# Side-chain replacements in a nanobody against Leucine-rich repeat-containing protein 1

The target is Leucine-rich repeat-containing protein 1 from Trichoplax sp. H2.

Target sequence, possibly a single domain: GPLGSTIITSLQRKEGHSLGFSITGGFKQADGQYSGIYISKIAKDSIAAVDGKLSAGDILLKINDESMTNVPHSRAVQMLRSEGKIITIVASRQQ

Starting nanobody, numbered sequentially along the chain: QVQLQESGGGLVQPGGSLRLSCAASGSIYEIFRMGWYRQTPGNQRELVATITNDGTTNYADSLKGRFTISRENAENTVYLQMNSLKPEDTAIYYCKYLVLLRSGRLKTYWGQGTQVTVSS

Co-folded model of the target and the binder:
Amino acid sequence: GPLGSTIITSLQRKEGHSLGFSITGGFKQADGQYSGIYISKIAKDSIAAVDGKLSAGDILLKINDESMTNVPHSRAVQMLRSEGKIITIVASRQQ
Amino acid sequence: QVQLQESGGGLVQPGGSLRLSCAASGSIYEIFRMGWYRQTPGNQRELVATITNDGTTNYADSLKGRFTISRENAENTVYLQMNSLKPEDTAIYYCKYLVLLRSGRLKTYWGQGTQVTVSS
């Protein structure tokens, strides 16, 4: 469909280390809904960079079992900071 | 709204070099990806190269080693250095940006195109 290609990856967290990608979006719009959650940057030499599957501009669809559609920025950050050792990301990439 | 402006095209002899540039202006929150595409009459635009905001590059296989994409972080500008040009590189070259607008919408923008002609 028009969503582009789907990326699914699992990142193994190390205690005391970030996954190495930044998100933006999740901003409340006029209709009360939230804009999409996008990867804004992949830090050099990070867990995410070594994994190699995510890229700036990818829209996050799920973190573990939770949808990232119509969620505030703070919820997406909370999910990325969860205590689980393995974080599964489902994302979509536009052409 | 966002506007892209290419420059640097022209007529060049085989074996020569050109450097294209493309600058973006408008209501930009963030530019995730910049790229160059080219088109000959009767054909679809084909990928030349892309660069993401973290510097990761991707090139069409057939152009590997002759063309280099780069970006100027402070000025929202992407460049394409084209070396060892061949007649088959003759095309209109377009820049393309993947942009997150201040409105929160993700949108693709194209430049107007710049002609590159490689002829003896």

All structures here are computed, so every effect on binding is a prediction rather than a measurement.

## Step 1: Y29D

Binder Tyr29 lies in CDR1 and has no assignable partner, because the starting design, our first baseline, does not dock reliably. Trading its ring for a short acidic side chain is predicted to diminish binding. The variant's placement is also uncertain, so contacts cannot explain why.

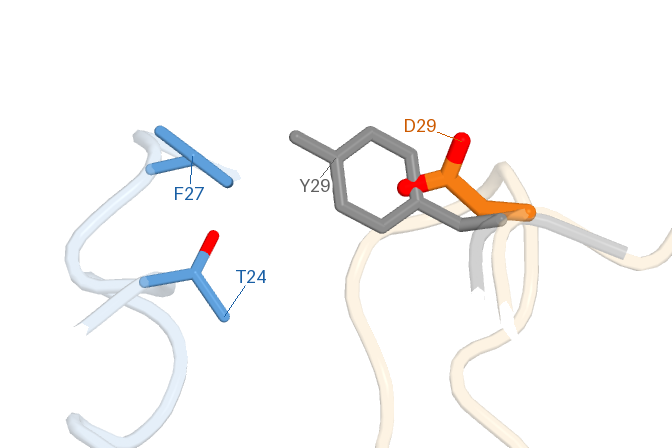
Y29D near target Thr24 and Phe27, with the old side chain gray, the new one orange and target residues blue. Here and below, any dashes link polar atoms that lie close in one sampled model; the discussion ignores those that don't recur across predictions.

## Step 2: E30T

Glu30 in CDR1, likewise without known contacts, becomes a smaller, neutral threonine. This is expected to reduce affinity. Removing the charge leaves the docking unresolved.

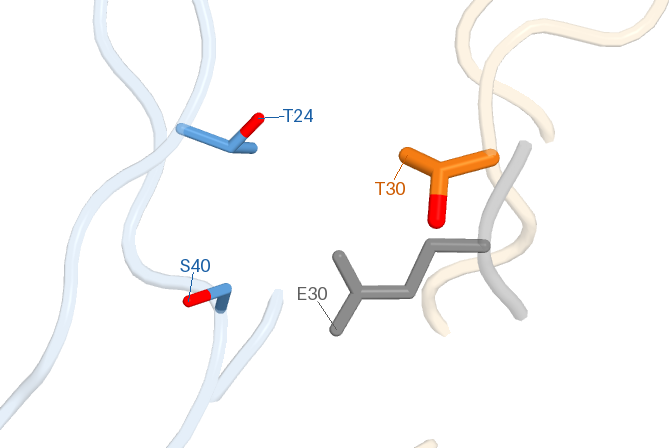
E30T with target Thr24 and Ser40.

## Step 3: L98M

In CDR3, branched Leu98 gives way to flexible methionine. The replacement is predicted to be damaging. Both residues are hydrophobic, and no dependable interface is available to explain the difference.

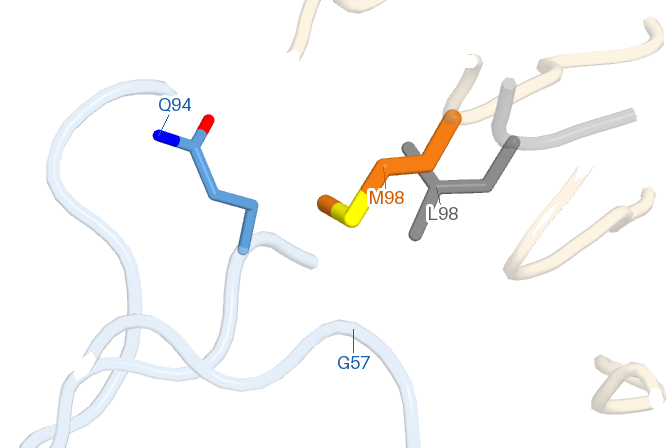
L98M with target Gly57 and Gln94.

## Step 4: F32L

Leucine keeps the nonpolar character of CDR1's Phe32 but lacks its ring. The change is predicted to diminish binding. Aromatic shape may matter here, although neither model can show how.

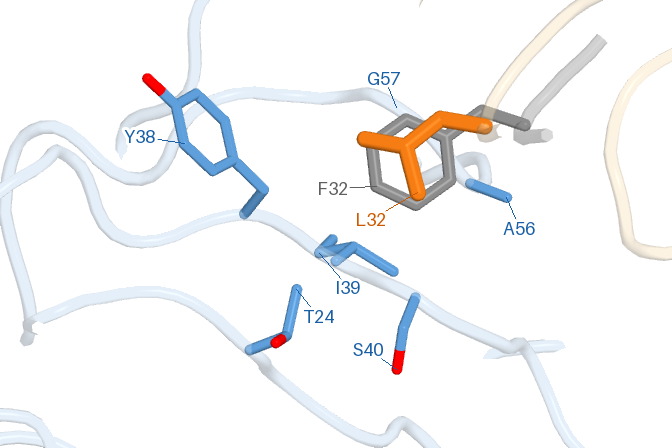
F32L among target Thr24, Tyr38, Ser40, Ala56 and Gly57.

## Step 5: Y29F+D54I+L100M

Tyr29 loses its hydroxyl, Asp54 in CDR2 becomes isoleucine, and Leu100 in CDR3 becomes methionine. Together they are expected to reduce affinity. No clear binding mode emerges, and their effects cannot be separated.

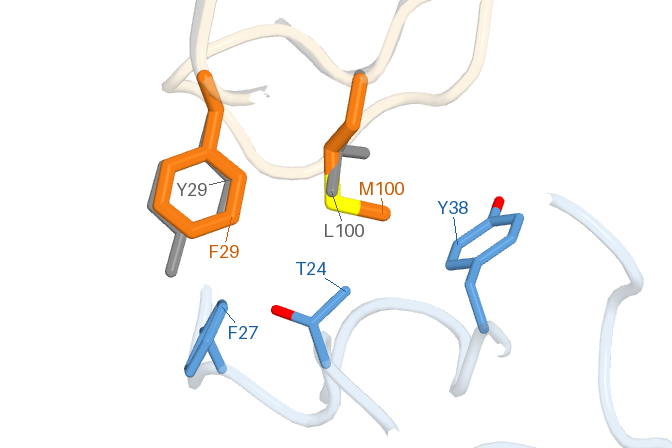
L100M and Y29F with target Thr24, Phe27 and Tyr38.

## Step 6: Y29K+E30D

This step puts a positive charge in place of Tyr29 and shortens the neighboring acid, Glu30. The pair is predicted to be damaging. With the complex still ill-defined, the cause is unknown.

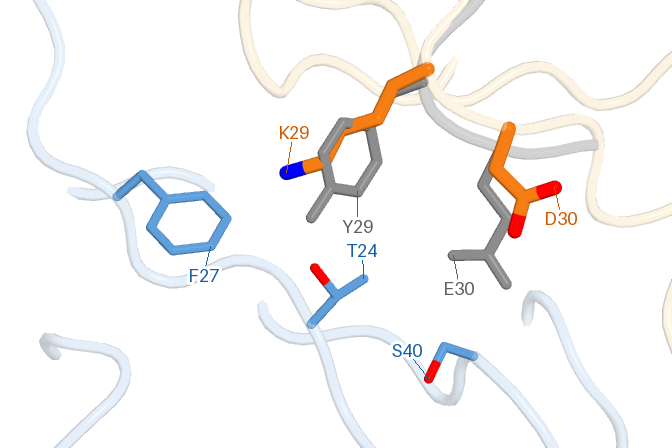
E30D and Y29K with target Thr24, Phe27 and Ser40.

## Step 7: E30R

Arginine reverses the charge of binder Glu30. The reversal is predicted to diminish binding, again without reliable docking. Since threonine also loses ground, merely removing the acid seems insufficient.

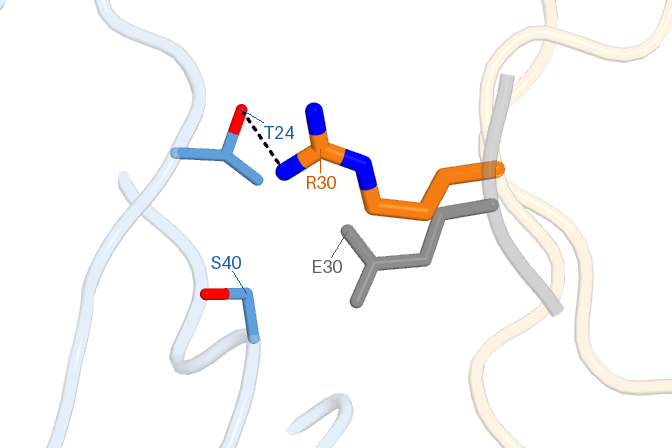
E30R with target Thr24 and Ser40.

## Step 8: F32K

Binder Phe32 becomes a flexible, charged lysine. This is expected to reduce affinity. Contacts remain uncertain, but the result agrees with leucine's in suggesting a preference for the ring.

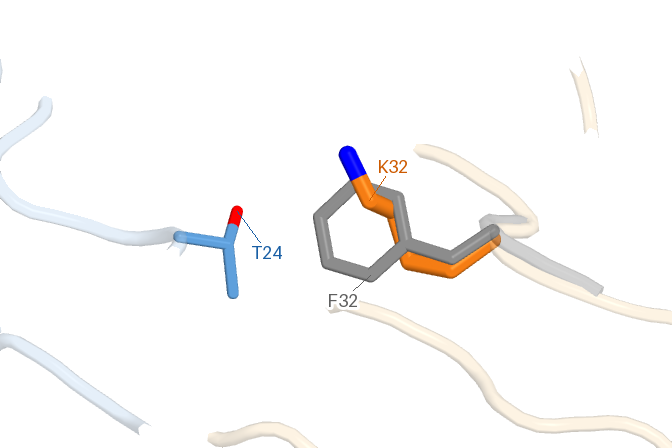
F32K near target Thr24, with the old binder overlaid on the new pose.

## Step 9: F32Y+N53T+L100Y

Tyrosines replace Phe32 and Leu100, while Asn53 in CDR2 becomes threonine. The combination is predicted to be damaging. It yields no trustworthy interface to interpret, and the starting sequence remains the baseline.

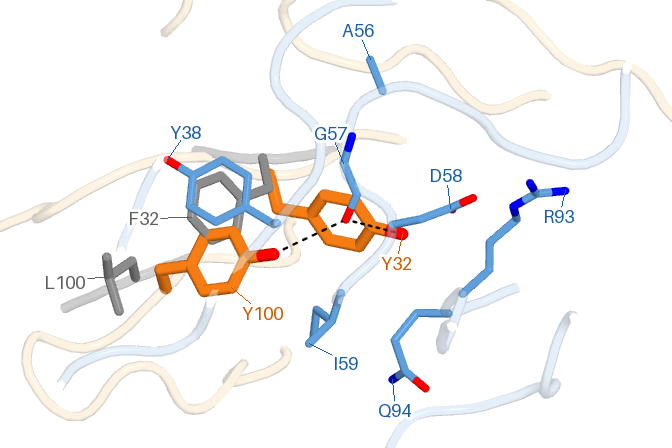
F32Y and L100Y near target Tyr38, Ala56, Ile59 and Arg93, with the old binder overlaid on the new pose.

## Step 10: T108L

Thr108, a small polar CDR3 residue with no established partner, becomes leucine. This single replacement is predicted to boost binding greatly.

The nanobody now takes a defined position, with Leu108 resting against Gln95 at the end of the target chain. Glutamine has a polar tip but a hydrocarbon stem, and leucine's longer nonpolar side chain may cover such a surface better than threonine can. T108L enters the baseline.

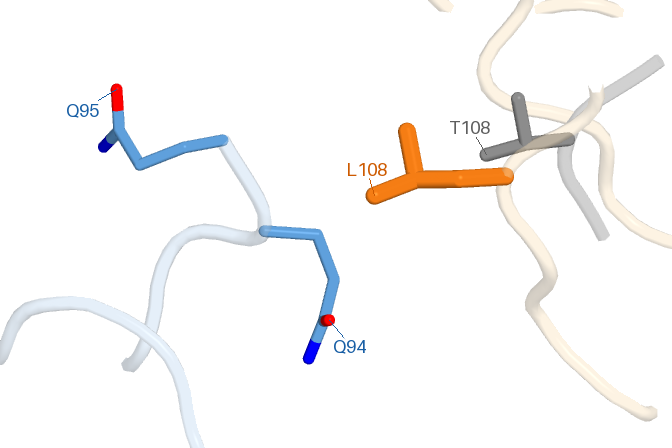
T108L beside target Gln94 and Gln95.

## Step 11: E30I+G104S

In the new baseline, Glu30 only grazes target Thr24 and Ser40, while the backbone of Gly104 in CDR3 hydrogen-bonds to target Tyr38. Replacing them with isoleucine and serine is predicted to be advantageous.

Ile30 sits against Thr24, whereas Ser104 just brushes target Gln29, Ser35 and Tyr38. Elsewhere, binder Asp54 gains contact with target Lys41. Binder Phe32 and Leu106 part from target Thr24 and Ile59, respectively, and Ser103 loses its backbone hydrogen bond to Gln29. Nonpolar packing against Thr24, which carries a methyl group, may help outweigh these losses, but neither replacement is tested alone. Both carry forward.

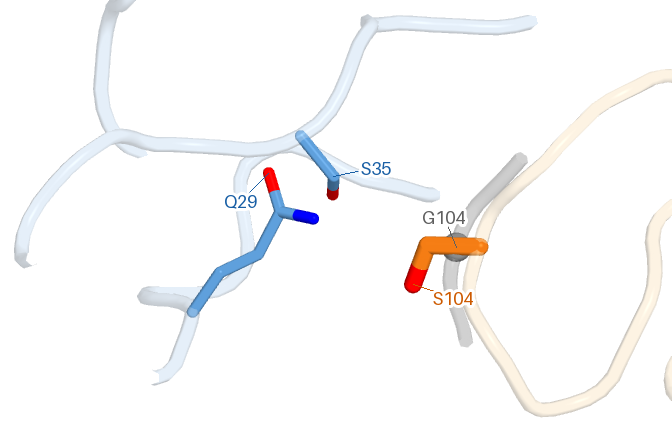
G104S with target Gln29 and Ser35.

## Step 12: L106Q

Leu106 in CDR3 leans on target Tyr38. Glutamine in its place is expected to enhance affinity.

Gln106 retains that contact and adds a hydrogen bond to the backbone of target Gly57, although binder Asp54 loses its bond to the backbone of target Ile42. The likely advantage is that glutamine's stem still packs while its amide reaches a polar partner that leucine cannot use. L106Q joins the baseline.

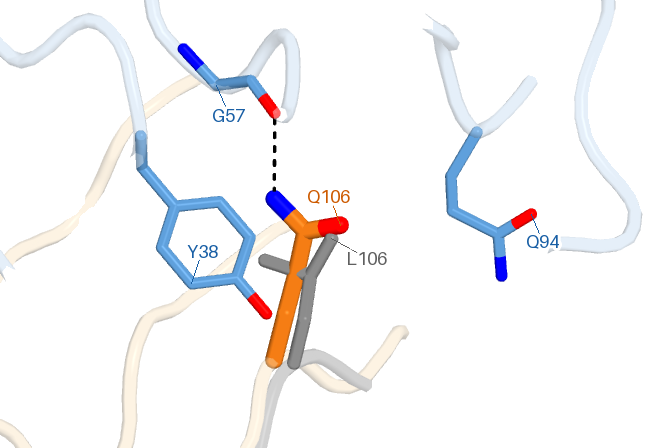
L106Q with target Tyr38, Gly57 and Gln94.

## Step 13: Y29G+L98E+L100Y

Binder Tyr29 lightly contacts target Thr24 and Phe27, while Leu98 and Leu100 lie against target Gln94 and Tyr38, respectively. Changing them to glycine, glutamate and tyrosine is predicted to diminish binding.

The nanobody docks differently. Gly29 skims target Pro2 and Gln94, and Tyr100 meets target Tyr38 and Ile59 while hydrogen-bonding to the Gly36 backbone. Glu98 lands near target Asp31. Repulsion between these acids could contribute, though the rearrangement obscures individual effects. The baseline stands.

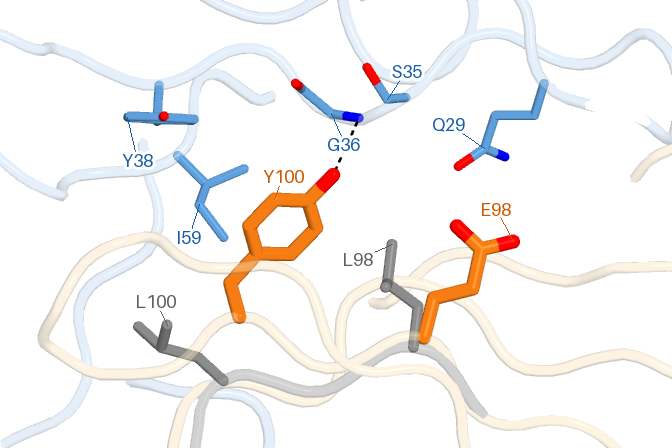
L100Y and L98E near target Gly36, Tyr38 and Ile59, with the old binder overlaid on the new pose.

## Step 14: N53Y+L108D

Binder Asn53 hydrogen-bonds to the backbone of target Ser40, and Leu108 covers target Gln95. Substituting tyrosine and aspartate is predicted to be severely damaging.

The complex loses its defined arrangement. A bulky ring may not fit where asparagine approaches the backbone, and aspartate is a poor stand-in for leucine's nonpolar surface. Either could be responsible, and neither is kept.

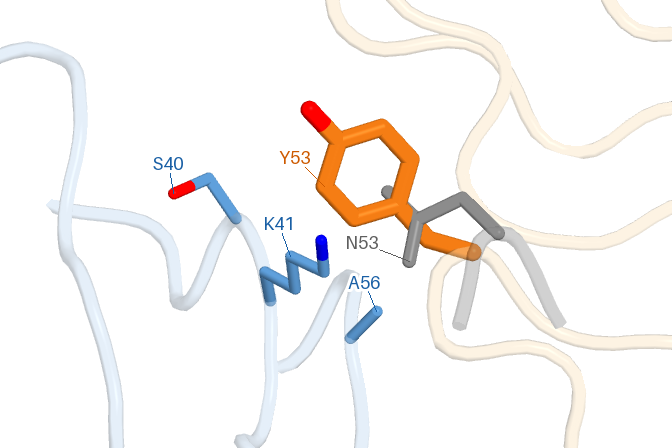
N53Y near target Ser40, Lys41 and Ala56, with the variant overlaid on the earlier pose.

## Step 15: N53W+K96L

Binder Asn53 and CDR3's Lys96 hydrogen-bond to the target backbone at Ser40 and Gln95, respectively. Tryptophan and leucine in their places are expected to reduce affinity sharply.

The binder shifts, bringing Trp53 onto target Leu3, Leu61 and Thr69, and Leu96 onto target Asp31. This new packing apparently fails to compensate for the original arrangement and its hydrogen bonds. The baseline is unchanged.

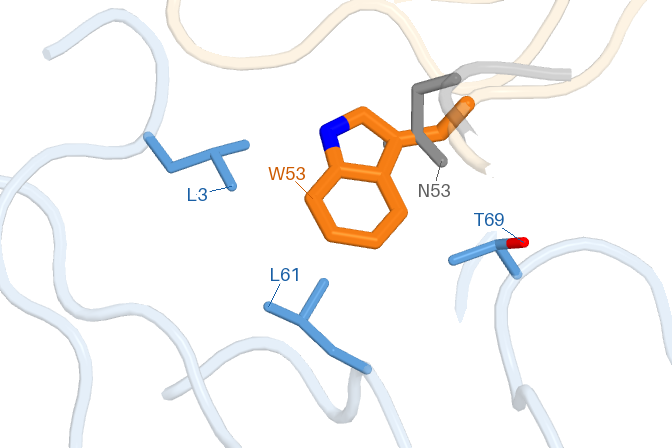
N53W with target Leu3, Leu61 and Thr69, the old binder overlaid on the new pose.

## Step 16: R33L+L98T

Arg33 in CDR1 hydrogen-bonds to the backbone of target Gln94 and Gln95, and binder Leu98 rests on Gln94. Leucine and threonine here are predicted to diminish binding substantially.

No reliable docking survives. Leucine's side chain cannot donate hydrogen bonds and threonine offers less nonpolar surface, so the pair plausibly loosens the hold on the target's tail. Both are discarded.

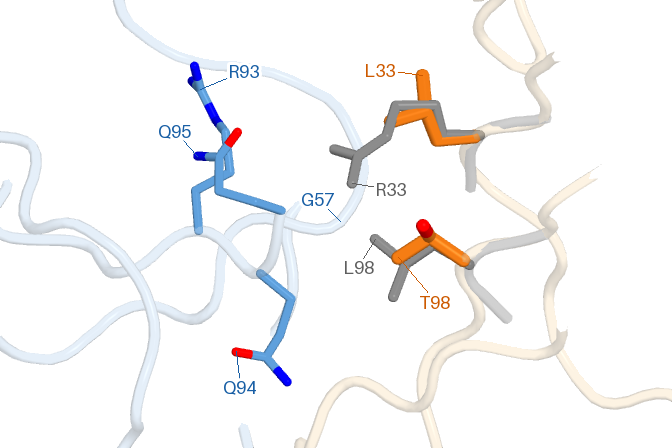
R33L and L98T near target Gly57, Arg93, Gln94 and Gln95, with the variant overlaid on the earlier pose.

## Step 17: F32E

Binder Phe32 nestles against target Tyr38, Ala56 and Gly57. Its replacement by glutamate is predicted to be highly damaging.

The binder can no longer be placed with confidence. Glutamate probably sacrifices the ring's broad packing while bringing a charge to a largely nonpolar patch, where shedding water is costly. Phe32 stays.

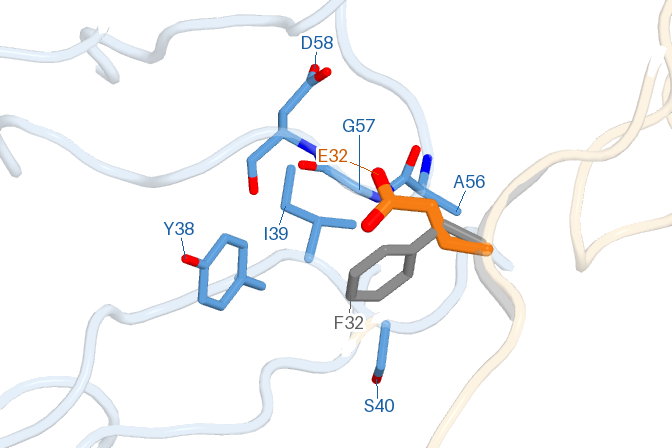
F32E near target Tyr38, Ala56, Gly57 and Asp58, with the variant overlaid on the earlier pose.

## Step 18: I30F+S103G+S104F

Binder Ile30 contacts target Thr24. In CDR3, Ser103 grazes target Gln29, and Ser104 lies loosely against target Phe27, Ser35 and Tyr38. Phenylalanines at 30 and 104, with glycine at 103, are predicted to boost binding.

Phe30 settles on Ser40 and Phe104 on Phe27 and Ser35, while Gly103 stays in marginal contact with Gln29. Binder Tyr29 now packs against Phe27, Phe32 regains Thr24, and Asp54 recovers its hydrogen bond to the backbone of target Ile42. The rings may fill space left open by smaller residues, and glycine may help the loop bend, but their separate contributions are unknown. All three enter the baseline.

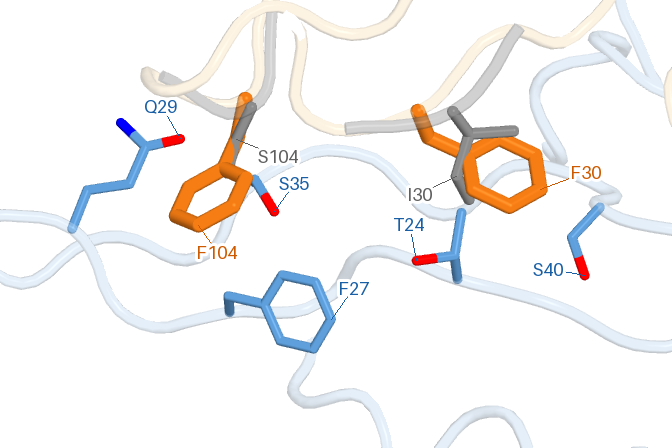
S104F and I30F with target Thr24, Phe27, Gln29, Ser35 and Ser40.

## Step 19: Y29F+R102F+R105K

Binder Tyr29 rests on target Phe27, while Arg102 and Arg105 in CDR3 have no persistent target partner. Replacing them with phenylalanine, phenylalanine and lysine is expected to reduce affinity.

Phe29 still meets Phe27, and the other two remain unengaged, so the contacts do not explain the loss. The baseline is retained.

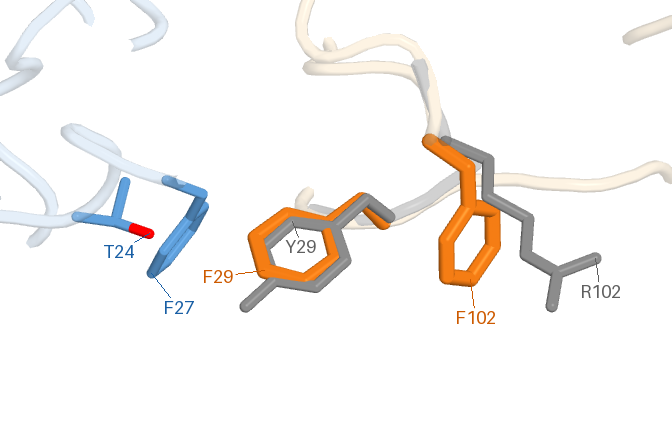
Y29F and R102F with target Thr24 and Phe27.

## The final design: E30F+S103G+G104F+L106Q+T108L

The best design is that of step 18. Its modeled interface is well defined, and it is predicted to bind far better than the start.

Final sequence: QVQLQESGGGLVQPGGSLRLSCAASGSIYFIFRMGWYRQTPGNQRELVATITNDGTTNYADSLKGRFTISRENAENTVYLQMNSLKPEDTAIYYCKYLVLLRGFRQKLYWGQGTQVTVSS

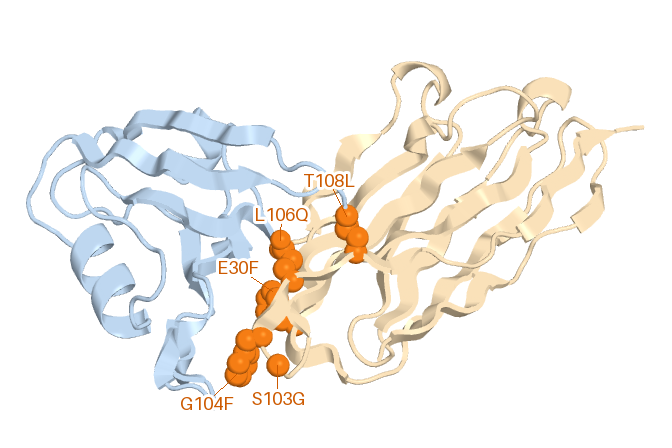
The final complex, with the target pale blue, the binder pale orange and side chains that differ from the start as orange spheres.

## What this target wants from a binder

The predictions favor aromatic packing over the target's strands and neighboring loops. Binder Phe32 is central, spanning target Thr24, Tyr38, Ser40, Ala56 and Gly57. Around it, Tyr29 and Phe104 meet target Phe27, Phe30 covers Ser40, and Leu100 leans on Tyr38. Support for the rings at 30 and 104 comes only from a combined replacement.

At the target's tail, the models favor a nonpolar leucine at binder position 108, against Gln94 and Gln95. They also favor polar side chains that reach the target backbone: binder Arg33 to Gln94 (despite nearby target Arg93), Lys96 to Gln95, Asn53 to Ser40, Asp54 to Ile42 and Gln106 to Gly57. Of these polar residues, only Gln106 is tested in isolation.

The predictions argue most directly against replacing Phe32, notably with an acid. With less certainty, because the replacements come in groups, they disfavor bulky rings at binder position 53, acids at 98 or 108, and leucine in place of Arg33 or Lys96.